Biochemist: The target is a response regulator from Pseudomonadota, possibly a single domain of it.

Target sequence: MRKVLCIEDDHDTAQEIASELRRVGFVVECADDGLRGLELALAGGFDAITLDRMLAGLDGLQVITRLRAAGVQTPVLMISALTDVDDRIRGLRAGGDDYLVKPFVSEEMATRIHVLLRRHID

Starting binder sequence: PSKSKKIEKKLMKKFLKYIRKKAKEYVKVLPPDEVIVSLFNAFEDFKEMNKKNVDLLKKKAKEEGLGKKDLDNIVLRFRRELLKIAKKALS

Predicted structure:
């Protein structure tokens, strides 16, 4: 059974993400701040990560940057309310594997995670 | 109808034509889940290509007293229509 780490400090958004991913068959663990999320991601055991771009403290860009600097290649779906092209580029350049703009339909998010897992297989 | 609603209807008509064309192209060359992802990426391109009208829509909506929830609902209407087109193209 595939496991997803959801790094999101907004409780309602985290529950929406976790609910949909669990509905389609994932095990989901949530972290509500960037430092805890980074710690869990570095420890390993996840097949994919959803990472909110805007987190209090260590923000999503800092999380993905540190994760990649440590050599961890777990697929990451960046999630953000920031809608401009430059922010999308920054997230992907920092090591994010795909980018999802809020507001989103839950099926889009789940589909993007499935694509990341398929592409990352091996 | 309000000014923002008229702009939304005009953008929606243009959007649906654009997404239907992309869906026909993508189903020929991509697996189903990548068609869906690529269409949502095409929506981001559409917003950039139509940035002037997207910004005008947001401006007029705010002048009419619409808040963040109302603007989010507009975006969700576009995303839901896109998903309908994607599913029809893949059926």
């Amino acid at each position: 059974m595939r496991k997803v780490l959801c790094i999101e400090d907004d409780h309602d958004t985290a529950q929406e993400i976790a609910s949909e991913l669990r509905r389609v068959g994932f095990v989901v663990e949530c972290a509500d701040d960037g430092l805890r999320g980074l710690e869990l991601a570095l420890a390993g055991g996840f097949d994919a990560i959803t990472l909110d771009r805007m987190l209090a403290g260590l923000d999503g860009l800092q999380v993905i940057t540190r994760l990649r600097a440590a050599g961890v290649q777990t697929p990451v779906l960046m999630i953000s309310a920031l809608t401009d092209v430059d922010d999308r580029i920054r997230g992907l350049r920092a090591g994010g594997d795909d980018y999802l703009v809020k507001p989103f339909v839950s099926e889009e998010m789940a589909t993007r995670i499935h694509v990341l897992l398929r592409r990352h297989i091996d | 109808p309000s000014k923002s609603k008229k702009i939304e209807k005009k953008l929606m008509k243009k959007f649906l034509k654009y997404i239907r064309k992309k869906a026909k192209e993508y189903v020929k060359v991509l697996p189903p889940d990548e068609v869906i992802v690529s269409l949502f990426n095409a929506f981001e391109d559409f917003k950039e290509m139509n940035k002037k009208n997207v910004d005008l829509l947001k401006k007029k909506a705010k002048e009419e007293g619409l808040g963040k929830k109302d603007l989010d609902n507009i975006v969700l209407r576009f995303r839901r229509e896109l998903l309908k087109i994607a599913k029809k193209a893949l059926s």

Structural biologist: Structures and outcomes alike are computed, so a prediction, not an assay, judges each design.

Biochemist: With the starting binder as the reference, what does F40V do?

Structural biologist: F40, in the binder's second helix, rests against target V105 and E108. With valine, the design is predicted to bind far worse. No reliable bound arrangement emerges, so there are no new contacts to describe. Valine is probably too small to cover the surface that the ring occupies.

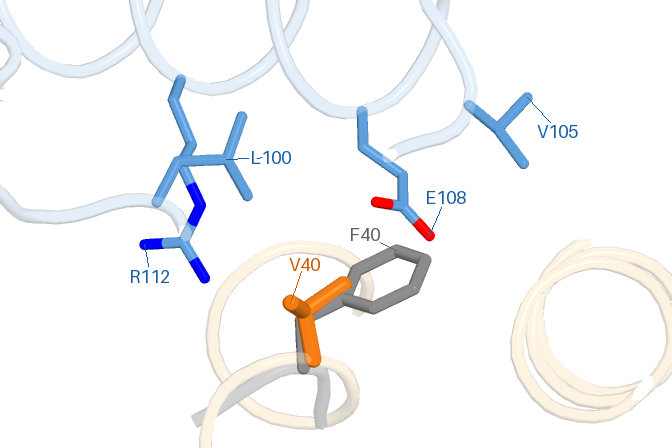
Binder edit F40V near target L100, V105, E108 and R112, with the old side chain gray, the new one orange and target residues blue. Dashes in these pictures mark polar contacts in a single prediction; a bond that most other predictions lack is treated as absent in the text.

Biochemist: What about L76F?

Structural biologist: In the binder's third helix, L76 lies against P103 and F104 in a target loop. Computed binding goes down sharply, and again the binder cannot be placed with confidence. Phenylalanine is also hydrophobic, so the likely trouble is fitting a larger, rigid ring against that loop.

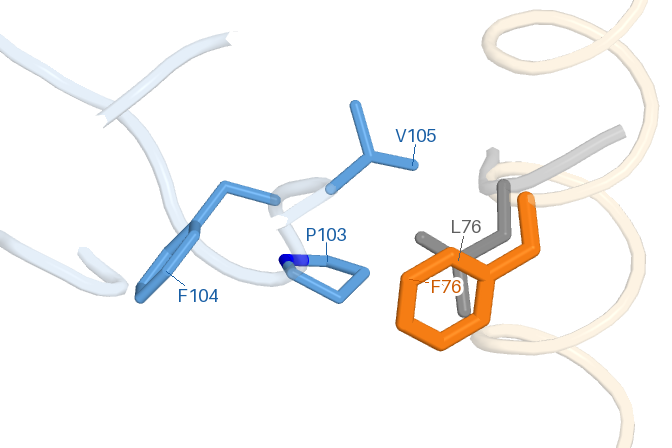
Binder edit L76F beside target P103, F104 and V105.

Biochemist: And D72L, one turn earlier in that helix?

Structural biologist: Binder D72 touches target P103. The edit is predicted to impair binding. Leucine touches the same proline, so the contacts don't explain the loss, although a proline ring might seem a natural partner for a nonpolar side chain.

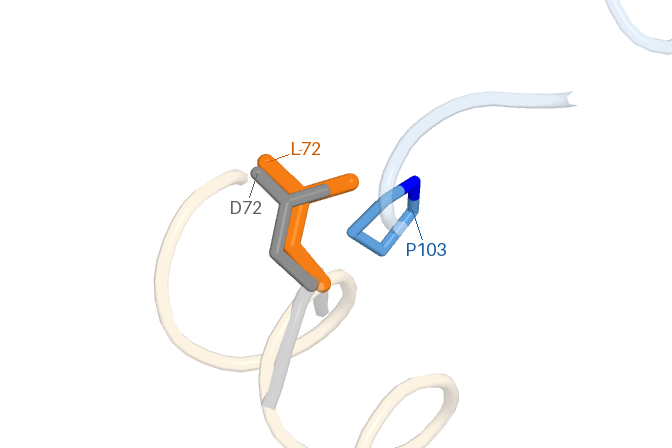
Binder edit D72L next to target P103.

Biochemist: How does F40D fare?

Structural biologist: This replaces the ring lying on target V105 and E108 with a short acid. Predicted affinity is far lower, and no dependable placement is found. As with valine, the lost nonpolar surface probably matters, and aspartate may also be repelled by target E108.

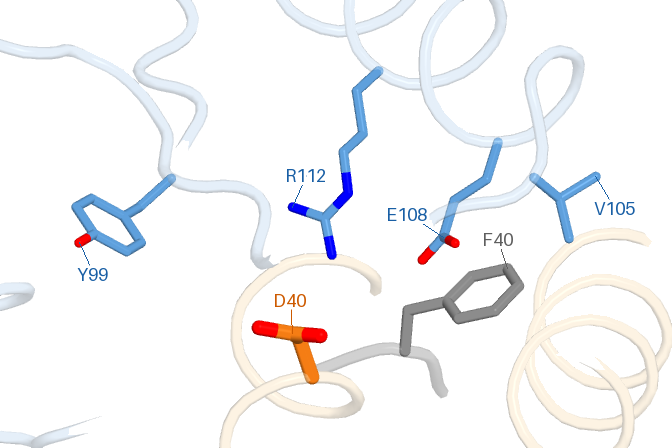
Binder edit F40D with target Y99, V105, E108 and R112.

Biochemist: What happens with proline there, F40P?

Structural biologist: The same ring is taken away from target V105 and E108, and the design is far inferior by the score. Proline reaches only E108. Binder V37 gains a backbone hydrogen bond to target R112, but binder N41 loses its bond to that arginine. Binder E44 also leaves target V101, and binder R79 loses its bond to the target's P103 backbone. Proline may distort the helix, on top of lacking bulk as valine and aspartate do.

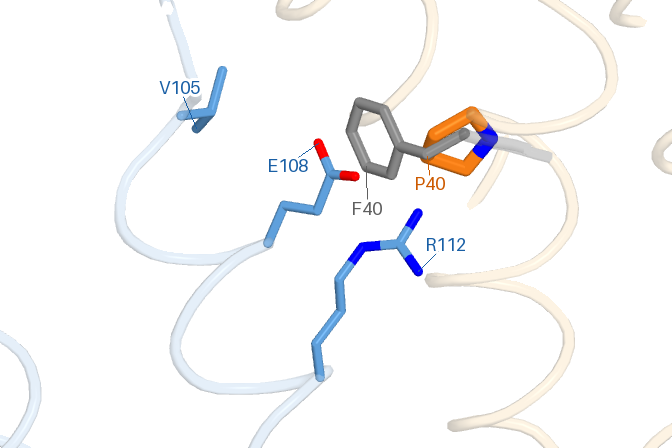
Binder edit F40P near target V105, E108 and R112.

Biochemist: What does L83I do?

Structural biologist: L83, in the binder's third helix, leans on E107 in a target helix. The design is predicted to bind much worse. Isoleucine still meets E107, but binder L76 loses contact with target F104. Branching close to the backbone may shift how the helix sits, disturbing packing two turns away.

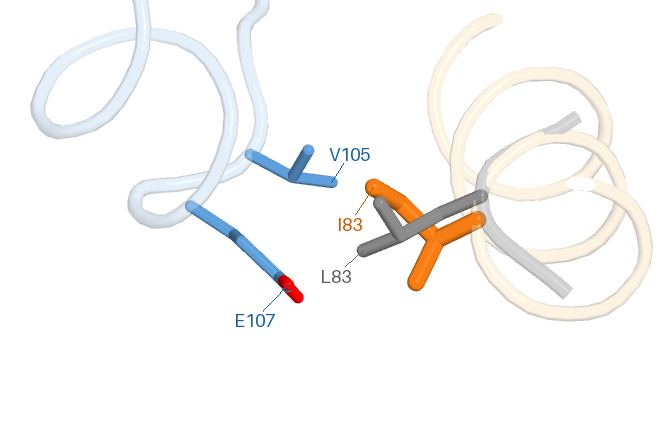
Binder edit L83I beside target V105 and E107.

Biochemist: And E64D?

Structural biologist: E64 is in the binder's second helix and has no consistent contact with the target. Computed binding is essentially unchanged, so the reference keeps glutamate. Aspartate makes no lasting contact either, and shortening an acid away from the interface presumably matters little.

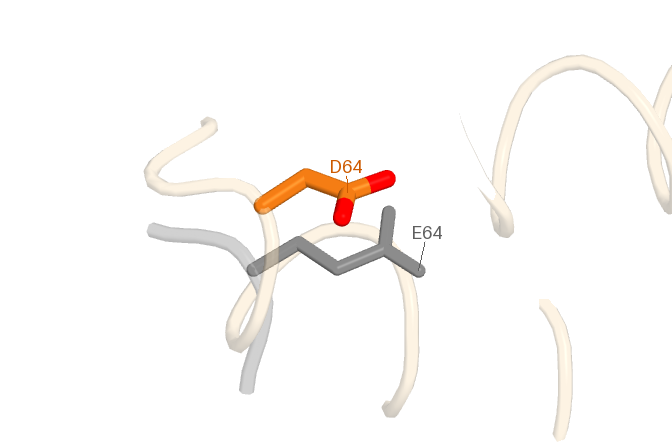
Binder edit E64D, with no target residue close enough to draw.

Biochemist: How about L83E?

Structural biologist: This swaps the leucine resting on target E107 for an acid. Computed binding goes down steeply. The new glutamate sits close to E107, like charge against like, and binder L76 again parts from target F104. Repulsion probably contributes, while the contact lost with both isoleucine and glutamate suggests that this position helps seat the third helix.

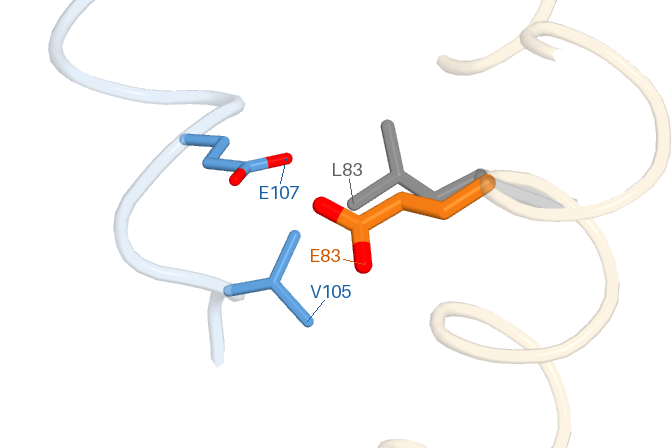
Binder edit L83E with target V105 and E107.

Biochemist: What comes of P31E?

Structural biologist: P31, in a binder loop, only grazes target R118. Predicted affinity stays about level, and the edit is not kept. Glutamate also just brushes the arginine without forming a salt bridge, so it may be too peripheral for the opposite charges to help.

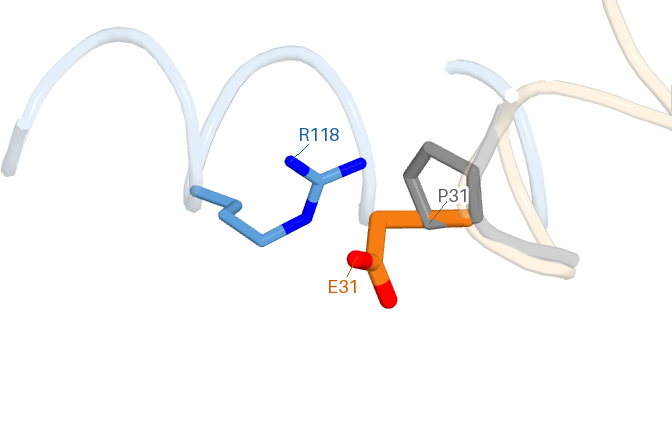
Binder edit P31E near target R118.

Biochemist: And N41K?

Structural biologist: N41, in the binder's second helix, hydrogen bonds to target R112. The edit is predicted to impair binding severely. Lysine forms a salt bridge with target D98 and lies against R112, but that puts its positive charge near both R112 and R119 of the target. Binder E44 also loses touch with target V101. Repulsion and the missing hydrogen bond likely outweigh the new bridge.

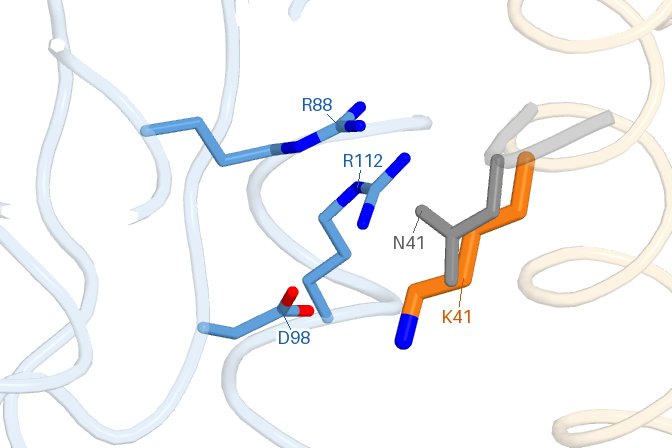
Binder edit N41K among target R88, D98 and R112.

Biochemist: What about I36Y?

Structural biologist: Binder I36, also in the second helix, sits against T111 in a target helix. The design is markedly inferior by the score. Tyrosine keeps that contact, while binder E44 comes away from target V101. The larger ring may nudge the binder's helix out of position, though the contacts alone hardly explain so large a drop.

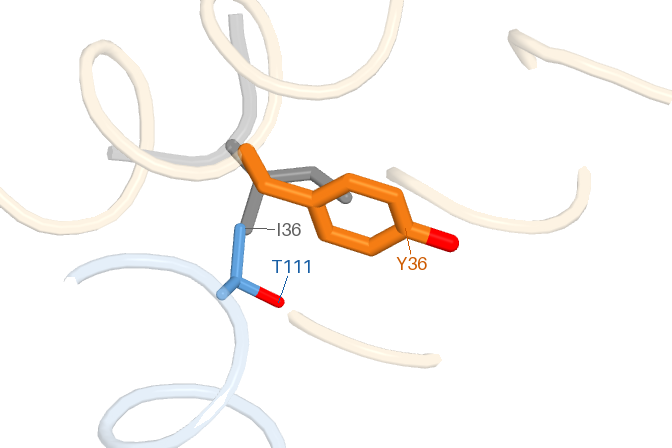
Binder edit I36Y beside target T111.

Biochemist: How does L82V compare with the reference?

Structural biologist: L82 is in the binder's third helix and makes no sustained contact with the target. This design is predicted to bind better and becomes the reference, so V82 is carried forward. Valine doesn't engage the target either, leaving the gain unexplained by contacts. A change in how the binder's own helices fit together is one possibility.

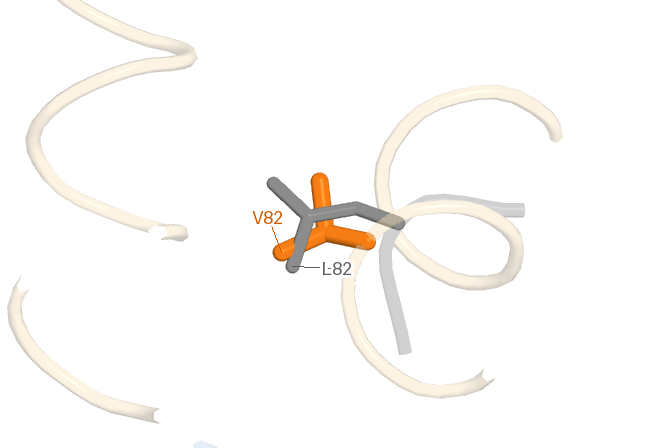
Binder edit L82V, with no target residue near enough to show.

Biochemist: On that new reference, what does M49E do?

Structural biologist: M49, in the binder's second helix, has no regular partner on the target. Computed binding hardly moves, and methionine stays. Glutamate finds no partner either, which probably explains why the added charge makes so little difference.

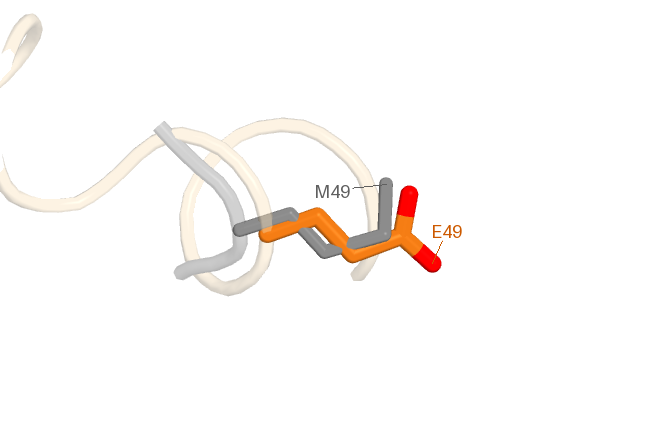
Binder edit M49E, with no target residue within drawing range.

Biochemist: And E44A?

Structural biologist: In the reference, E44 of the binder's second helix only skims V101 in a target strand. Predicted affinity is lower with alanine, which makes no consistent target contact. So light a touch may not be the whole explanation, and the acid could also offer longer-range attraction to the target's arginines.

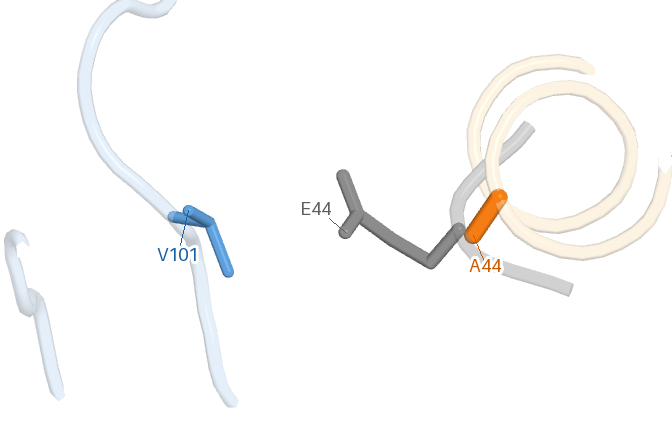
Binder edit E44A near target V101.

Biochemist: What happens with L83W?

Structural biologist: Here the leucine against target E107 becomes a large aromatic residue. The design is comparable by the score, so the reference retains leucine. Tryptophan still rests on E107, although binder K87 loses its salt bridge to that residue. Binder L76 stays on target F104, unlike with isoleucine or glutamate. The position may accept nonpolar side chains that don't branch near the backbone, but only tryptophan is paired with V82, so the comparison is imperfect.

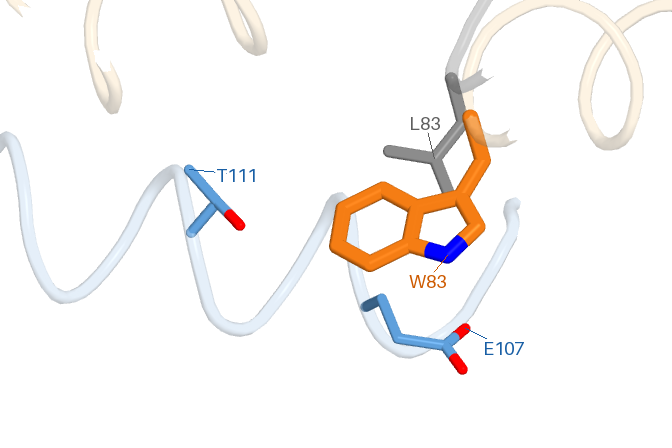
Binder edit L83W beside target E107 and T111.

Biochemist: What about L76E?

Structural biologist: Binder L76 covers target P103 and F104. With glutamate, the design is predicted to bind far worse. The new side chain keeps P103 but loses F104, and binder R79 picks up a contact with target V105. A charge probably suits this nonpolar patch poorly. Together with the phenylalanine result, that suggests both leucine's shape and its hydrophobicity matter.

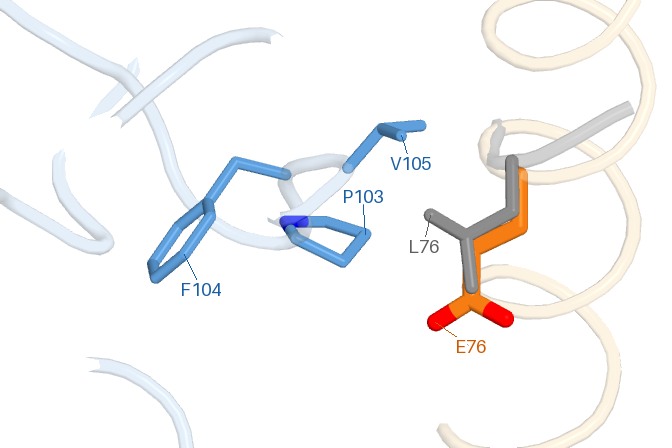
Binder edit L76E with target P103, F104 and V105.

Biochemist: And R79K?

Structural biologist: In the reference, R79 of the binder's third helix hydrogen bonds to the backbone of target P103 and forms a salt bridge with target E108. The edit is predicted to improve binding, and this design becomes the reference. Lysine keeps both interactions, nestles against E108 and bonds to the backbone of target V101, as arginine does in the starting binder. Its compact charged tip may fit more neatly between the backbone carbonyls and the acid.

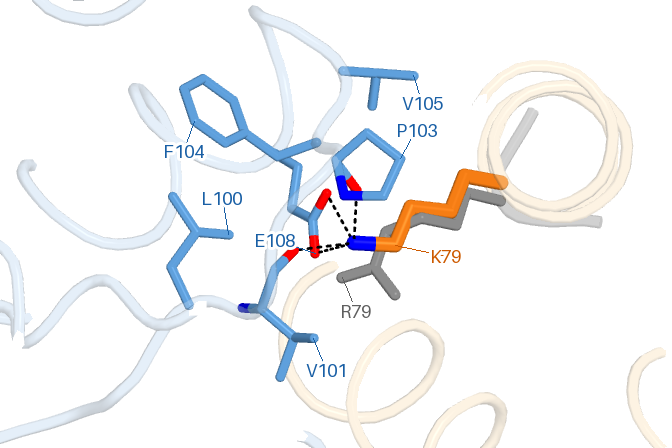
Binder edit R79K near target V101, P103, F104, V105 and E108.

Biochemist: Which design is best overall?

Structural biologist: The one carrying L82V/R79K, which is predicted to bind far better than the start and has a confidently modelled interface. It also shows binder E48 against target V85, a contact that can't be assigned to either edit.

Final binder sequence: PSKSKKIEKKLMKKFLKYIRKKAKEYVKVLPPDEVIVSLFNAFEDFKEMNKKNVDLLKKKAKEEGLGKKDLDNIVLRFKREVLKIAKKALS

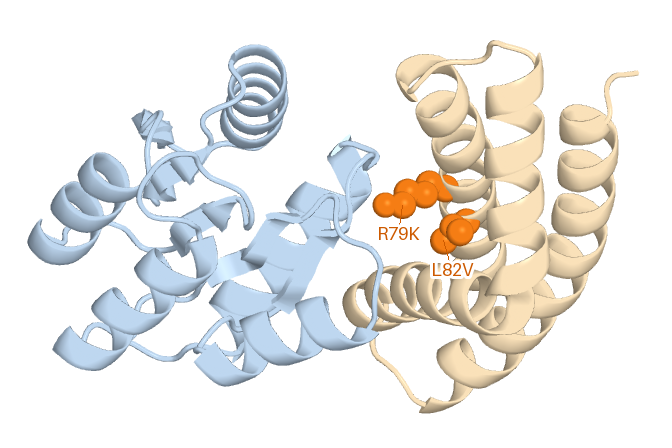
The whole final complex, with the target pale blue, the binder pale orange and the side chains changed by L82V/R79K as orange spheres.

Biochemist: So what does this target want from a binder?

Structural biologist: The predictions favor two helices presenting closely fitted nonpolar side chains: binder F40 on target V105 and E108, binder L76 on target P103 and F104, and binder I36 on target T111. At binder position 83, leucine suits target E107, and tryptophan is tolerated.

Around that core, they favor well-placed polar groups. Lysine at binder position 79 links the target's V101 and P103 backbone with E108, binder N41 bonds to target R112, and the acids at binder positions 44 and 72 are preferred to the replacements tried. Binder D33 and E34 pair with target R118, E34 also with target R119, and binder K87 with target E107, though no edit tests these positions directly. Away from the interface, valine is favored over leucine at binder position 82.

In the binder, the predictions argue against shrinking F40, putting bulky rings at 36 or 76, placing acids at 76 or 83, using isoleucine at 83, or adding a positive charge at 41 beside the target's arginines.